# Binding a strand edge on 2-C-methyl-D-erythritol 4-phosphate cytidylyltransferase

A binder that covers a β-strand edge must replace the hydrogen bonds that water made there, while accommodating the oily and charged side chains nearby. This was the problem posed by 2-C-methyl-D-erythritol 4-phosphate cytidylyltransferase from a Bacteroidia bacterium. All structures and outcomes here were computed, and none was measured.

Target sequence: MKNGLSEILEEEIVGIHDAARPFVSKEVIGRCYREALNFRCGIIPVIEERNSVRILTAYENKAFDRERIRVVQTPQVFPAGLLKNAYETPYREEFTDDASVAEDDGIQIKLVEGDEKNIKITTPLDLRFAEFLYRDNLI

Starting 78-residue minibinder: GRSRRLRFASFSEFDDEFDPDDDELYRAAFEPLAALLRDLAKDVEIAYDRDDGELVVRWRDDDGHGRMDIAIDRARLR

Modelled complex:
């Protein structure tokens, strides 16, 4: 939704990034913004799911083909003109999945390659892993 | 050394008393990303929106104007 600045310029390419992902790379950022500019659609960086997955219903579960799954990351990037009506959505904590809000408004989404090092830090273990990567210049 | 370790403060996950006026906390949490963006683009401007608790970064390059809104999980802060 609105992100605290009252004015988004129509010529801007706008990314919404999760603060819990501090180690996003230049390569991922550049790719997302270039693709949004070139294709004039929403861009989401993704990685493959490495684990086996199952889909739940109310009473059952089934194995699912993980090759049809992509794990989303941020920044999620859009030409500004596509976002102005979508920003009227009332729930801001959903912005880590702004693509779903954009798709509800009929905005086209394109997936691009993300980066397994673009982790979301949500647990103390994640933080220790991030410190290891930083200390050893792996990110 | 320890002074070169990235110390990333965990926003919001364990602290419902987050203070957006604490520049030191914001510097420590966002400085690596801000530095990356300053290295990536030209004319980088960074502003903190205290009302929404977000960092807004704008830049210009040969292809146009970019903007990144860096959001904090506000449900954990309220």
């Amino acid at each position: 939704m609105k992100n605290g600045l009252s004015e988004i310029l129509e010529e801007e390419i706008v990314g919404i990034h999760d603060a819990a992902r501090p180690f996003v790379s230049k390569e991922v950022i550049g790719r997302c913004y270039r693709e949004a500019l070139n294709f004039r659609c929403g861009i989401i960086p993704v990685i493959e799911e490495r684990n086996s997955v199952r889909i739940l219903t109310a009473y059952e579960n089934k194995a699912f083909d993980r090759e049809r799954i992509r794990v989303v990351q941020t920044p999620q990037v859009f030409p500004a003109g596509l976002l102005k009506n979508a920003y009227e959505t009332p729930y801001r904590e959903e912005f880590t999945d702004d693509a779903s809000v954009a798709e509800d408004d009929g905005i086209q989404i394109k997936l691009v390659e993300g980066d397994e090092k673009n982790i979301k830090i949500t647990t103390p273990l994640d933080l220790r892993f991030a410190e290891f990567l930083y200390r050893d210049n792996l990110i | 050394g320890r002074s070169r370790r990235l110390r990333f403060a965990s926003f919001s996950e364990f602290d419902d008393e987050f203070d957006p006026d604490d520049d030191e906390l914001y510097r420590a949490a966002f400085e690596p990303l801000a530095a990356l963006l300053r290295d990536l683009a030209k004319d980088v401007e960074i502003a903190y929106d205290r009302d929404d608790g977000e960092l807004v970064v704008r830049w210009r390059d040969d292809d146009g104007h970019g903007r990144m809104d860096i959001a904090i999980d506000r449900a954990r802060l309220r």

The binder's third strand paired with the target's backbone from Ile13 to Ala19, while its second helix lay against target Val24, Ser25, Lys26 and Ile29. Each mutant was made from the current lead, the best design so far, and compared with it.

## Serine in place of Arg74

The predicted effect of serine in place of Arg74 was that binding got neither stronger nor weaker. Neither residue made steady contact with the target from this binder loop, and the starting design remained the lead.

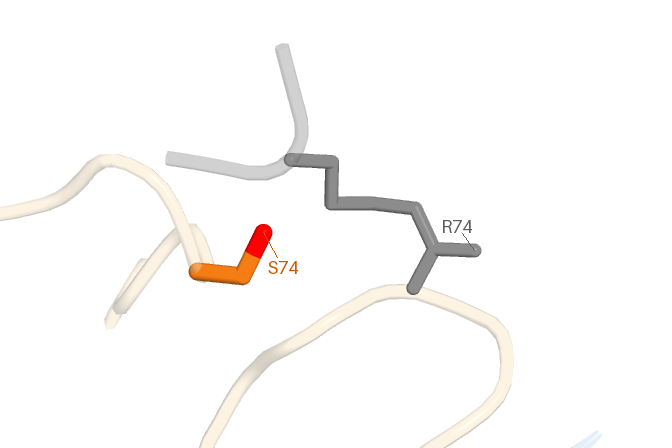
Serine in place of Arg74, with no target residue close enough to draw; close-ups show old side chains in gray, new ones in orange and target residues in blue. Throughout, dashed lines are the polar contacts of just the one model drawn; only those that persist from model to model count as bonds in the text.

## Phenylalanine in place of Arg58, methionine in place of Arg67

This double mutant behaved as a severely compromised binder in the prediction and was dropped. Both arginines had hydrogen-bonded to the backbone of target Glu7, and Arg58 had formed a salt bridge with target Glu12. Nonpolar side chains can do neither, but with no reliable complex to inspect, the blame could not be divided.

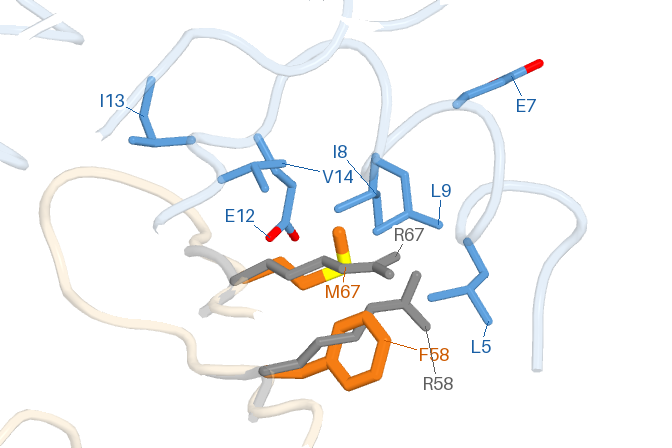
Phenylalanine in place of Arg58 and methionine in place of Arg67, with target Glu7, Ile8 and Glu12.

## Tyrosine in place of Glu13, tryptophan in place of Met68

With these mutations, predicted affinity fell sharply, no convincing pose emerged, and the lead stood. The binder's Glu13 had no steady partner, whereas Met68 had nestled among target His17, Ile29, Tyr33 and Pro75. A rigid indole may not fit where flexible methionine did, although it was never tested alone.

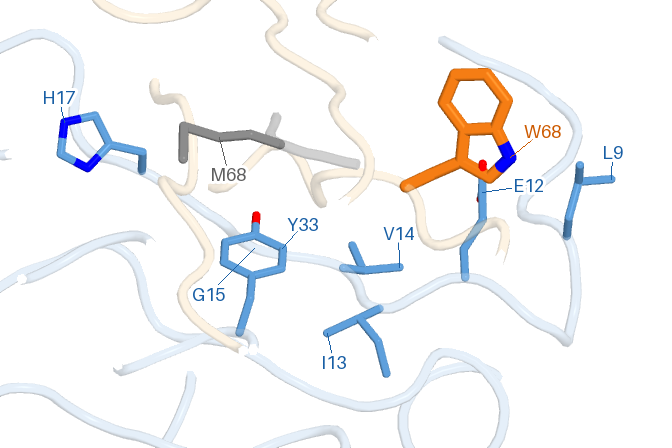
Tryptophan in place of Met68, laid onto the earlier pose beside target Gly15, His17 and Tyr33.

## Histidine in place of Ile70

For this mutant, the expected strength of binding shrank greatly, and it was discarded without a dependable pose. Ile70 had packed against target His17 and Ala19. A polar ring was probably a poor substitute for a branched hydrocarbon that also favors strand geometry.

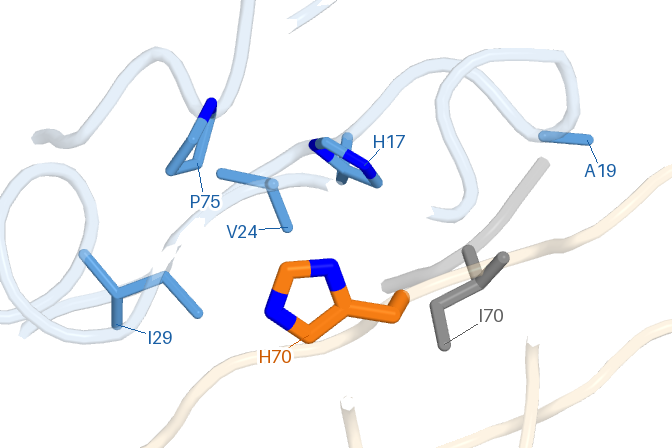
Histidine in place of Ile70, with target His17, Ala19 and Val24.

## Phenylalanine in place of Ala28, arginine in place of His65

For modelled binding, this pair was beneficial, and it became the lead. On the binder's second helix, Ala28 had lacked steady contacts, but Phe28 reached target Pro22, Leu127, Ala130 and Glu131 as the pose shifted. Arg65 kept histidine's backbone bond to target Ile13 and its packing on Glu12, though not on Glu11. Either nonpolar burial or positive charge near glutamates could have helped.

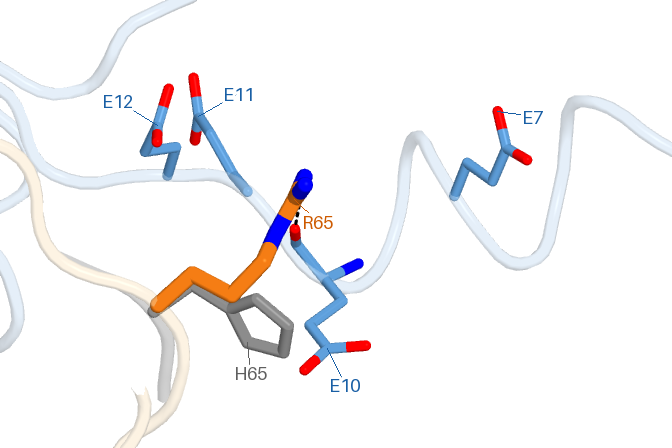
Arginine in place of His65, with target Glu7, Glu10, Glu11 and Glu12.

## Tyrosine in place of Gly66

With tyrosine in place of Gly66, the complex was predicted to form far more readily, making this the new lead. Glycine had only grazed target Glu12 and Ile13, whereas tyrosine packed against target Ile13 and Tyr33. The ring plausibly covered exposed nonpolar surface and steadied the pairing strand, which glycine leaves flexible. The binder also shifted, trading contacts elsewhere.

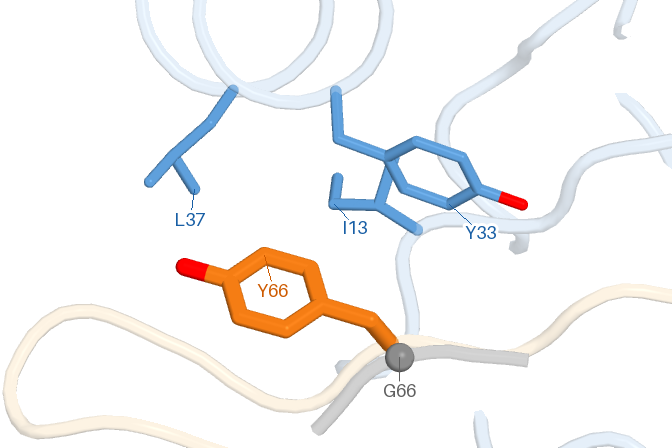
Tyrosine in place of Gly66, with target Ile13, Tyr33 and Leu37.

## Glutamate in place of Ile70

The predicted effect of glutamate in place of Ile70 was much weaker binding, so isoleucine stayed. The mutant could not be placed reliably. Burying a carboxylate against target His17 and Ala19 would cost it its water, and the results with both polar replacements suggested a need for hydrophobic packing here.

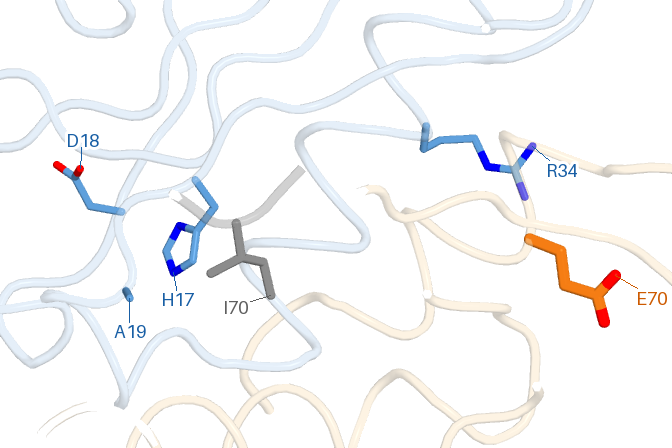
Glutamate in place of Ile70, laid onto the earlier pose beside target His17, Asp18 and Ala19.

## Histidine in place of Leu33

This mutant behaved as an improved binder in the model and took the lead. Histidine preserved leucine's packing on target Ala19 and Pro22, added packing on His17, and hydrogen-bonded to target His17 and the backbone of Arg21. Polarity was presumably affordable because the ring found partners. The pose also moved, forming a salt bridge between binder Asp61 and target Arg34.

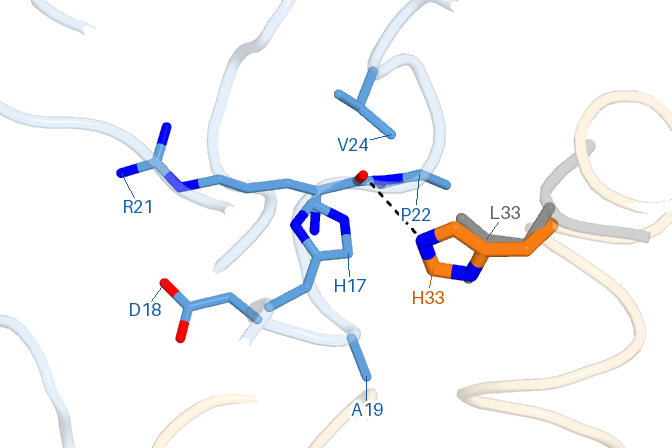
Histidine in place of Leu33, with target His17, Ala19, Arg21 and Pro22.

## Phenylalanine in place of Ala29, arginine in place of Glu54

With these mutations, computed affinity fell, and neither was kept. Binder Ala29 had just brushed target Ala19, while Phe29 packed on target Ala20 and Pro22. Arg54 found no steady partner, where glutamate had skimmed target Met1. The binder shifted, and its His33 stopped packing on target His17.

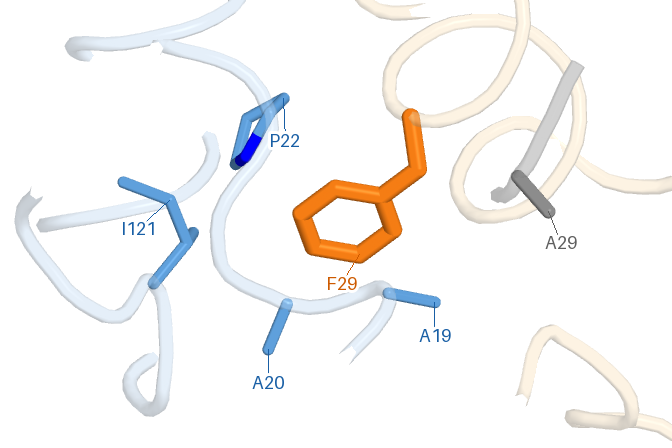
Phenylalanine in place of Ala29, with target Ala19, Ala20, Pro22 and Ile121.

## Phenylalanine in place of Ala29 alone

For the single mutant, the predicted strength of binding shrank too, leaving the lead unchanged. The ring now packed on target Ala19, but the pose shifted again and binder Asp52 left target Asn3 and Gly4. In both mutants, the extra bulk may have displaced the helix.

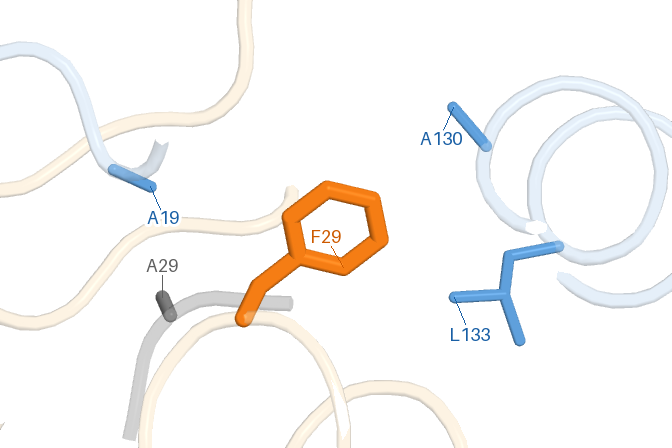
Phenylalanine in place of Ala29, with target Ala19, Ala130 and Leu133.

## Serine in place of Trp59

For predicted binding, serine in place of Trp59 was highly detrimental and was rejected. From the binder's second strand, the indole had covered target Ile29 and Tyr33. Serine is probably too small and polar to do so, and no credible complex was found.

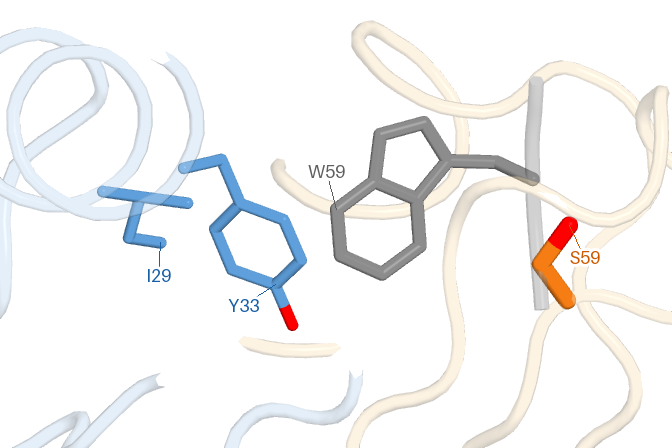
Serine in place of Trp59, with target Ile29 and Tyr33.

## Glutamate in place of Leu36, isoleucine in place of Asp69

With this pair, the complex was expected to form far less readily, and the lead was retained. Binder Glu36 kept leucine's contact with target Lys26 but lost Ile29. Ile69 packed on target Ile29 and Tyr33, without the backbone bonds that Asp69 had made to Gly15 and His17. Binder His33 also lost target His17. Disrupted strand pairing was a plausible cause, though neither mutation was isolated.

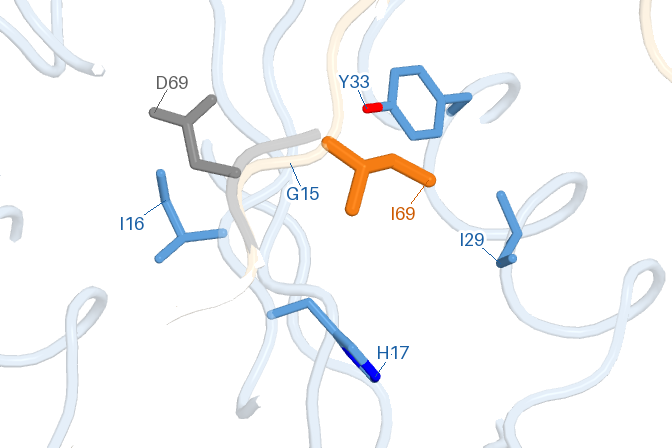
Isoleucine in place of Asp69, with target Gly15, His17, Ile29 and Tyr33.

## Aspartate in place of Ala71

The computed effect of aspartate in place of Ala71 was far weaker binding, so alanine stayed. Alanine had paired with the backbone of target His17 and Ala19, but aspartate held only His17 in a shifted pose. Aspartate is a poor strand former and may have frayed this end of the pairing.

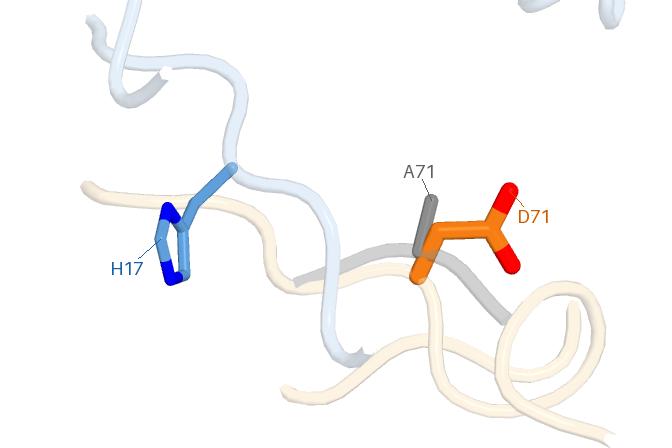
Aspartate in place of Ala71, with target His17.

## Isoleucine in place of Leu36

In the prediction, this mutant behaved as a binder about equivalent to the current lead, which it did not replace. Isoleucine still packed on target Lys26, but not Ile29. Binder Asp52 lost target Asn3 and Gly4 here too, so those contacts seemed dispensable and could hardly explain the Phe29 results alone.

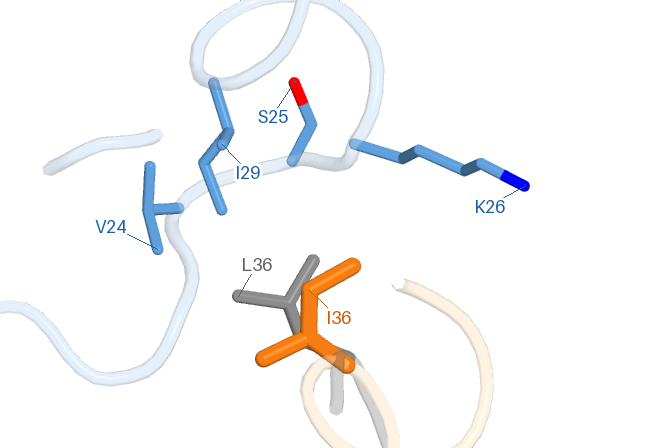
Isoleucine in place of Leu36, with target Val24, Ser25, Lys26 and Ile29.

## Leucine in place of Pro32, glutamate in place of Leu36

With these helix mutations, modelled affinity fell steeply, and both were dropped. Proline had scarcely reached target Pro22, whereas Leu32 packed on target Pro22, Phe23 and Tyr134. Glu36 exchanged leucine's packing on target Lys26 and Ile29 for contact with Ser25 and a hydrogen bond to the Lys26 backbone. Both Glu36 mutants fared badly, hinting that charge was unwelcome, but each carried another mutation.

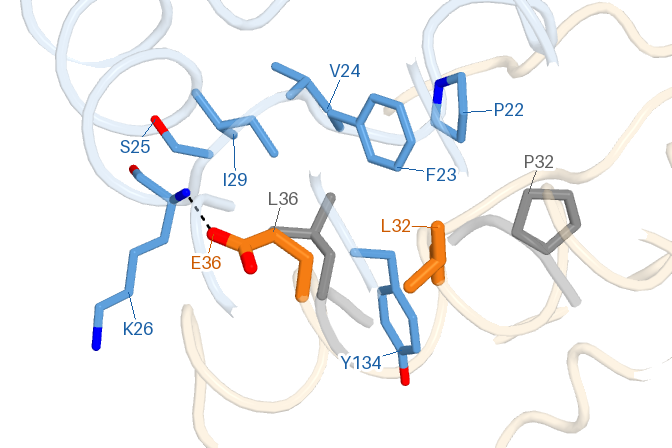
Leucine in place of Pro32 and glutamate in place of Leu36, with target Pro22, Phe23, Ser25, Lys26 and Tyr134.

## Arginine in place of Asp52, serine in place of Asp73

For this mutant, the computed strength of binding shrank drastically, and it was set aside with no trustworthy pose. Both positions lay in binder loops. Asp52 had hydrogen-bonded to target Asn3 and the Gly4 backbone, while Asp73 had no steady partner. Since those bonds had seemed dispensable, the contacts did not explain the result.

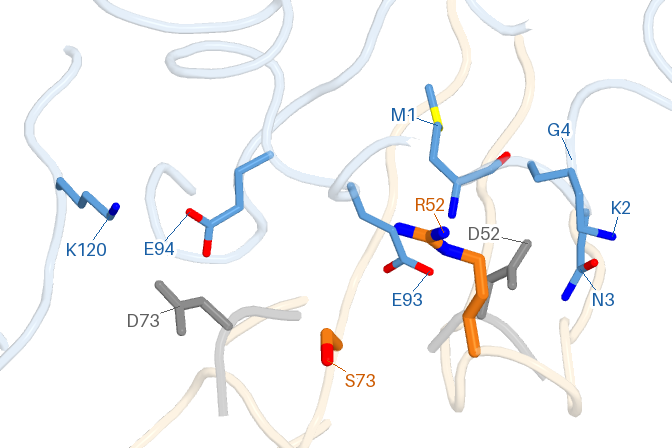
Arginine in place of Asp52 and serine in place of Asp73, laid onto the earlier pose with target Asn3, Gly4 and Lys120.

## The best design and what the target wants

The best design carried Phe28, His33, Arg65 and Tyr66. It had a confidently modelled interface and was predicted to bind far better than the start.

Final sequence: GRSRRLRFASFSEFDDEFDPDDDELYRFAFEPHAALLRDLAKDVEIAYDRDDGELVVRWRDDDGRYRMDIAIDRARLR

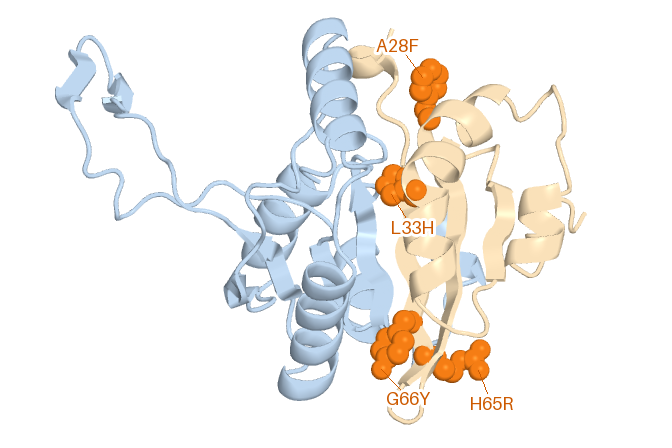
The final complex, with the target pale blue, the binder pale orange and the mutated side chains as orange spheres.

The predictions favored an intact binder strand from Arg65 to Ala71, paired with target Ile13, Gly15, His17 and Ala19. Around it they favored aromatic rings at binder positions 59 and 66 against target Tyr33, a branched hydrophobe at 70, and a histidine with hydrogen-bond partners at 33. Leucine and isoleucine both served at 36, and Met68 stayed packed against target His17, Ile29 and Pro75. Arg65 ended in a salt bridge with target Glu11, while its companion mutation, Phe28, was no longer among the contacts.

The predictions argued against polar residues at binder position 70, aspartate at 71, serine at 59 and a bulky ring at 29. Paired mutations gave less certain warnings against glutamate at 36, tryptophan at 68, isoleucine at 69 and removing Arg58 and Arg67 together.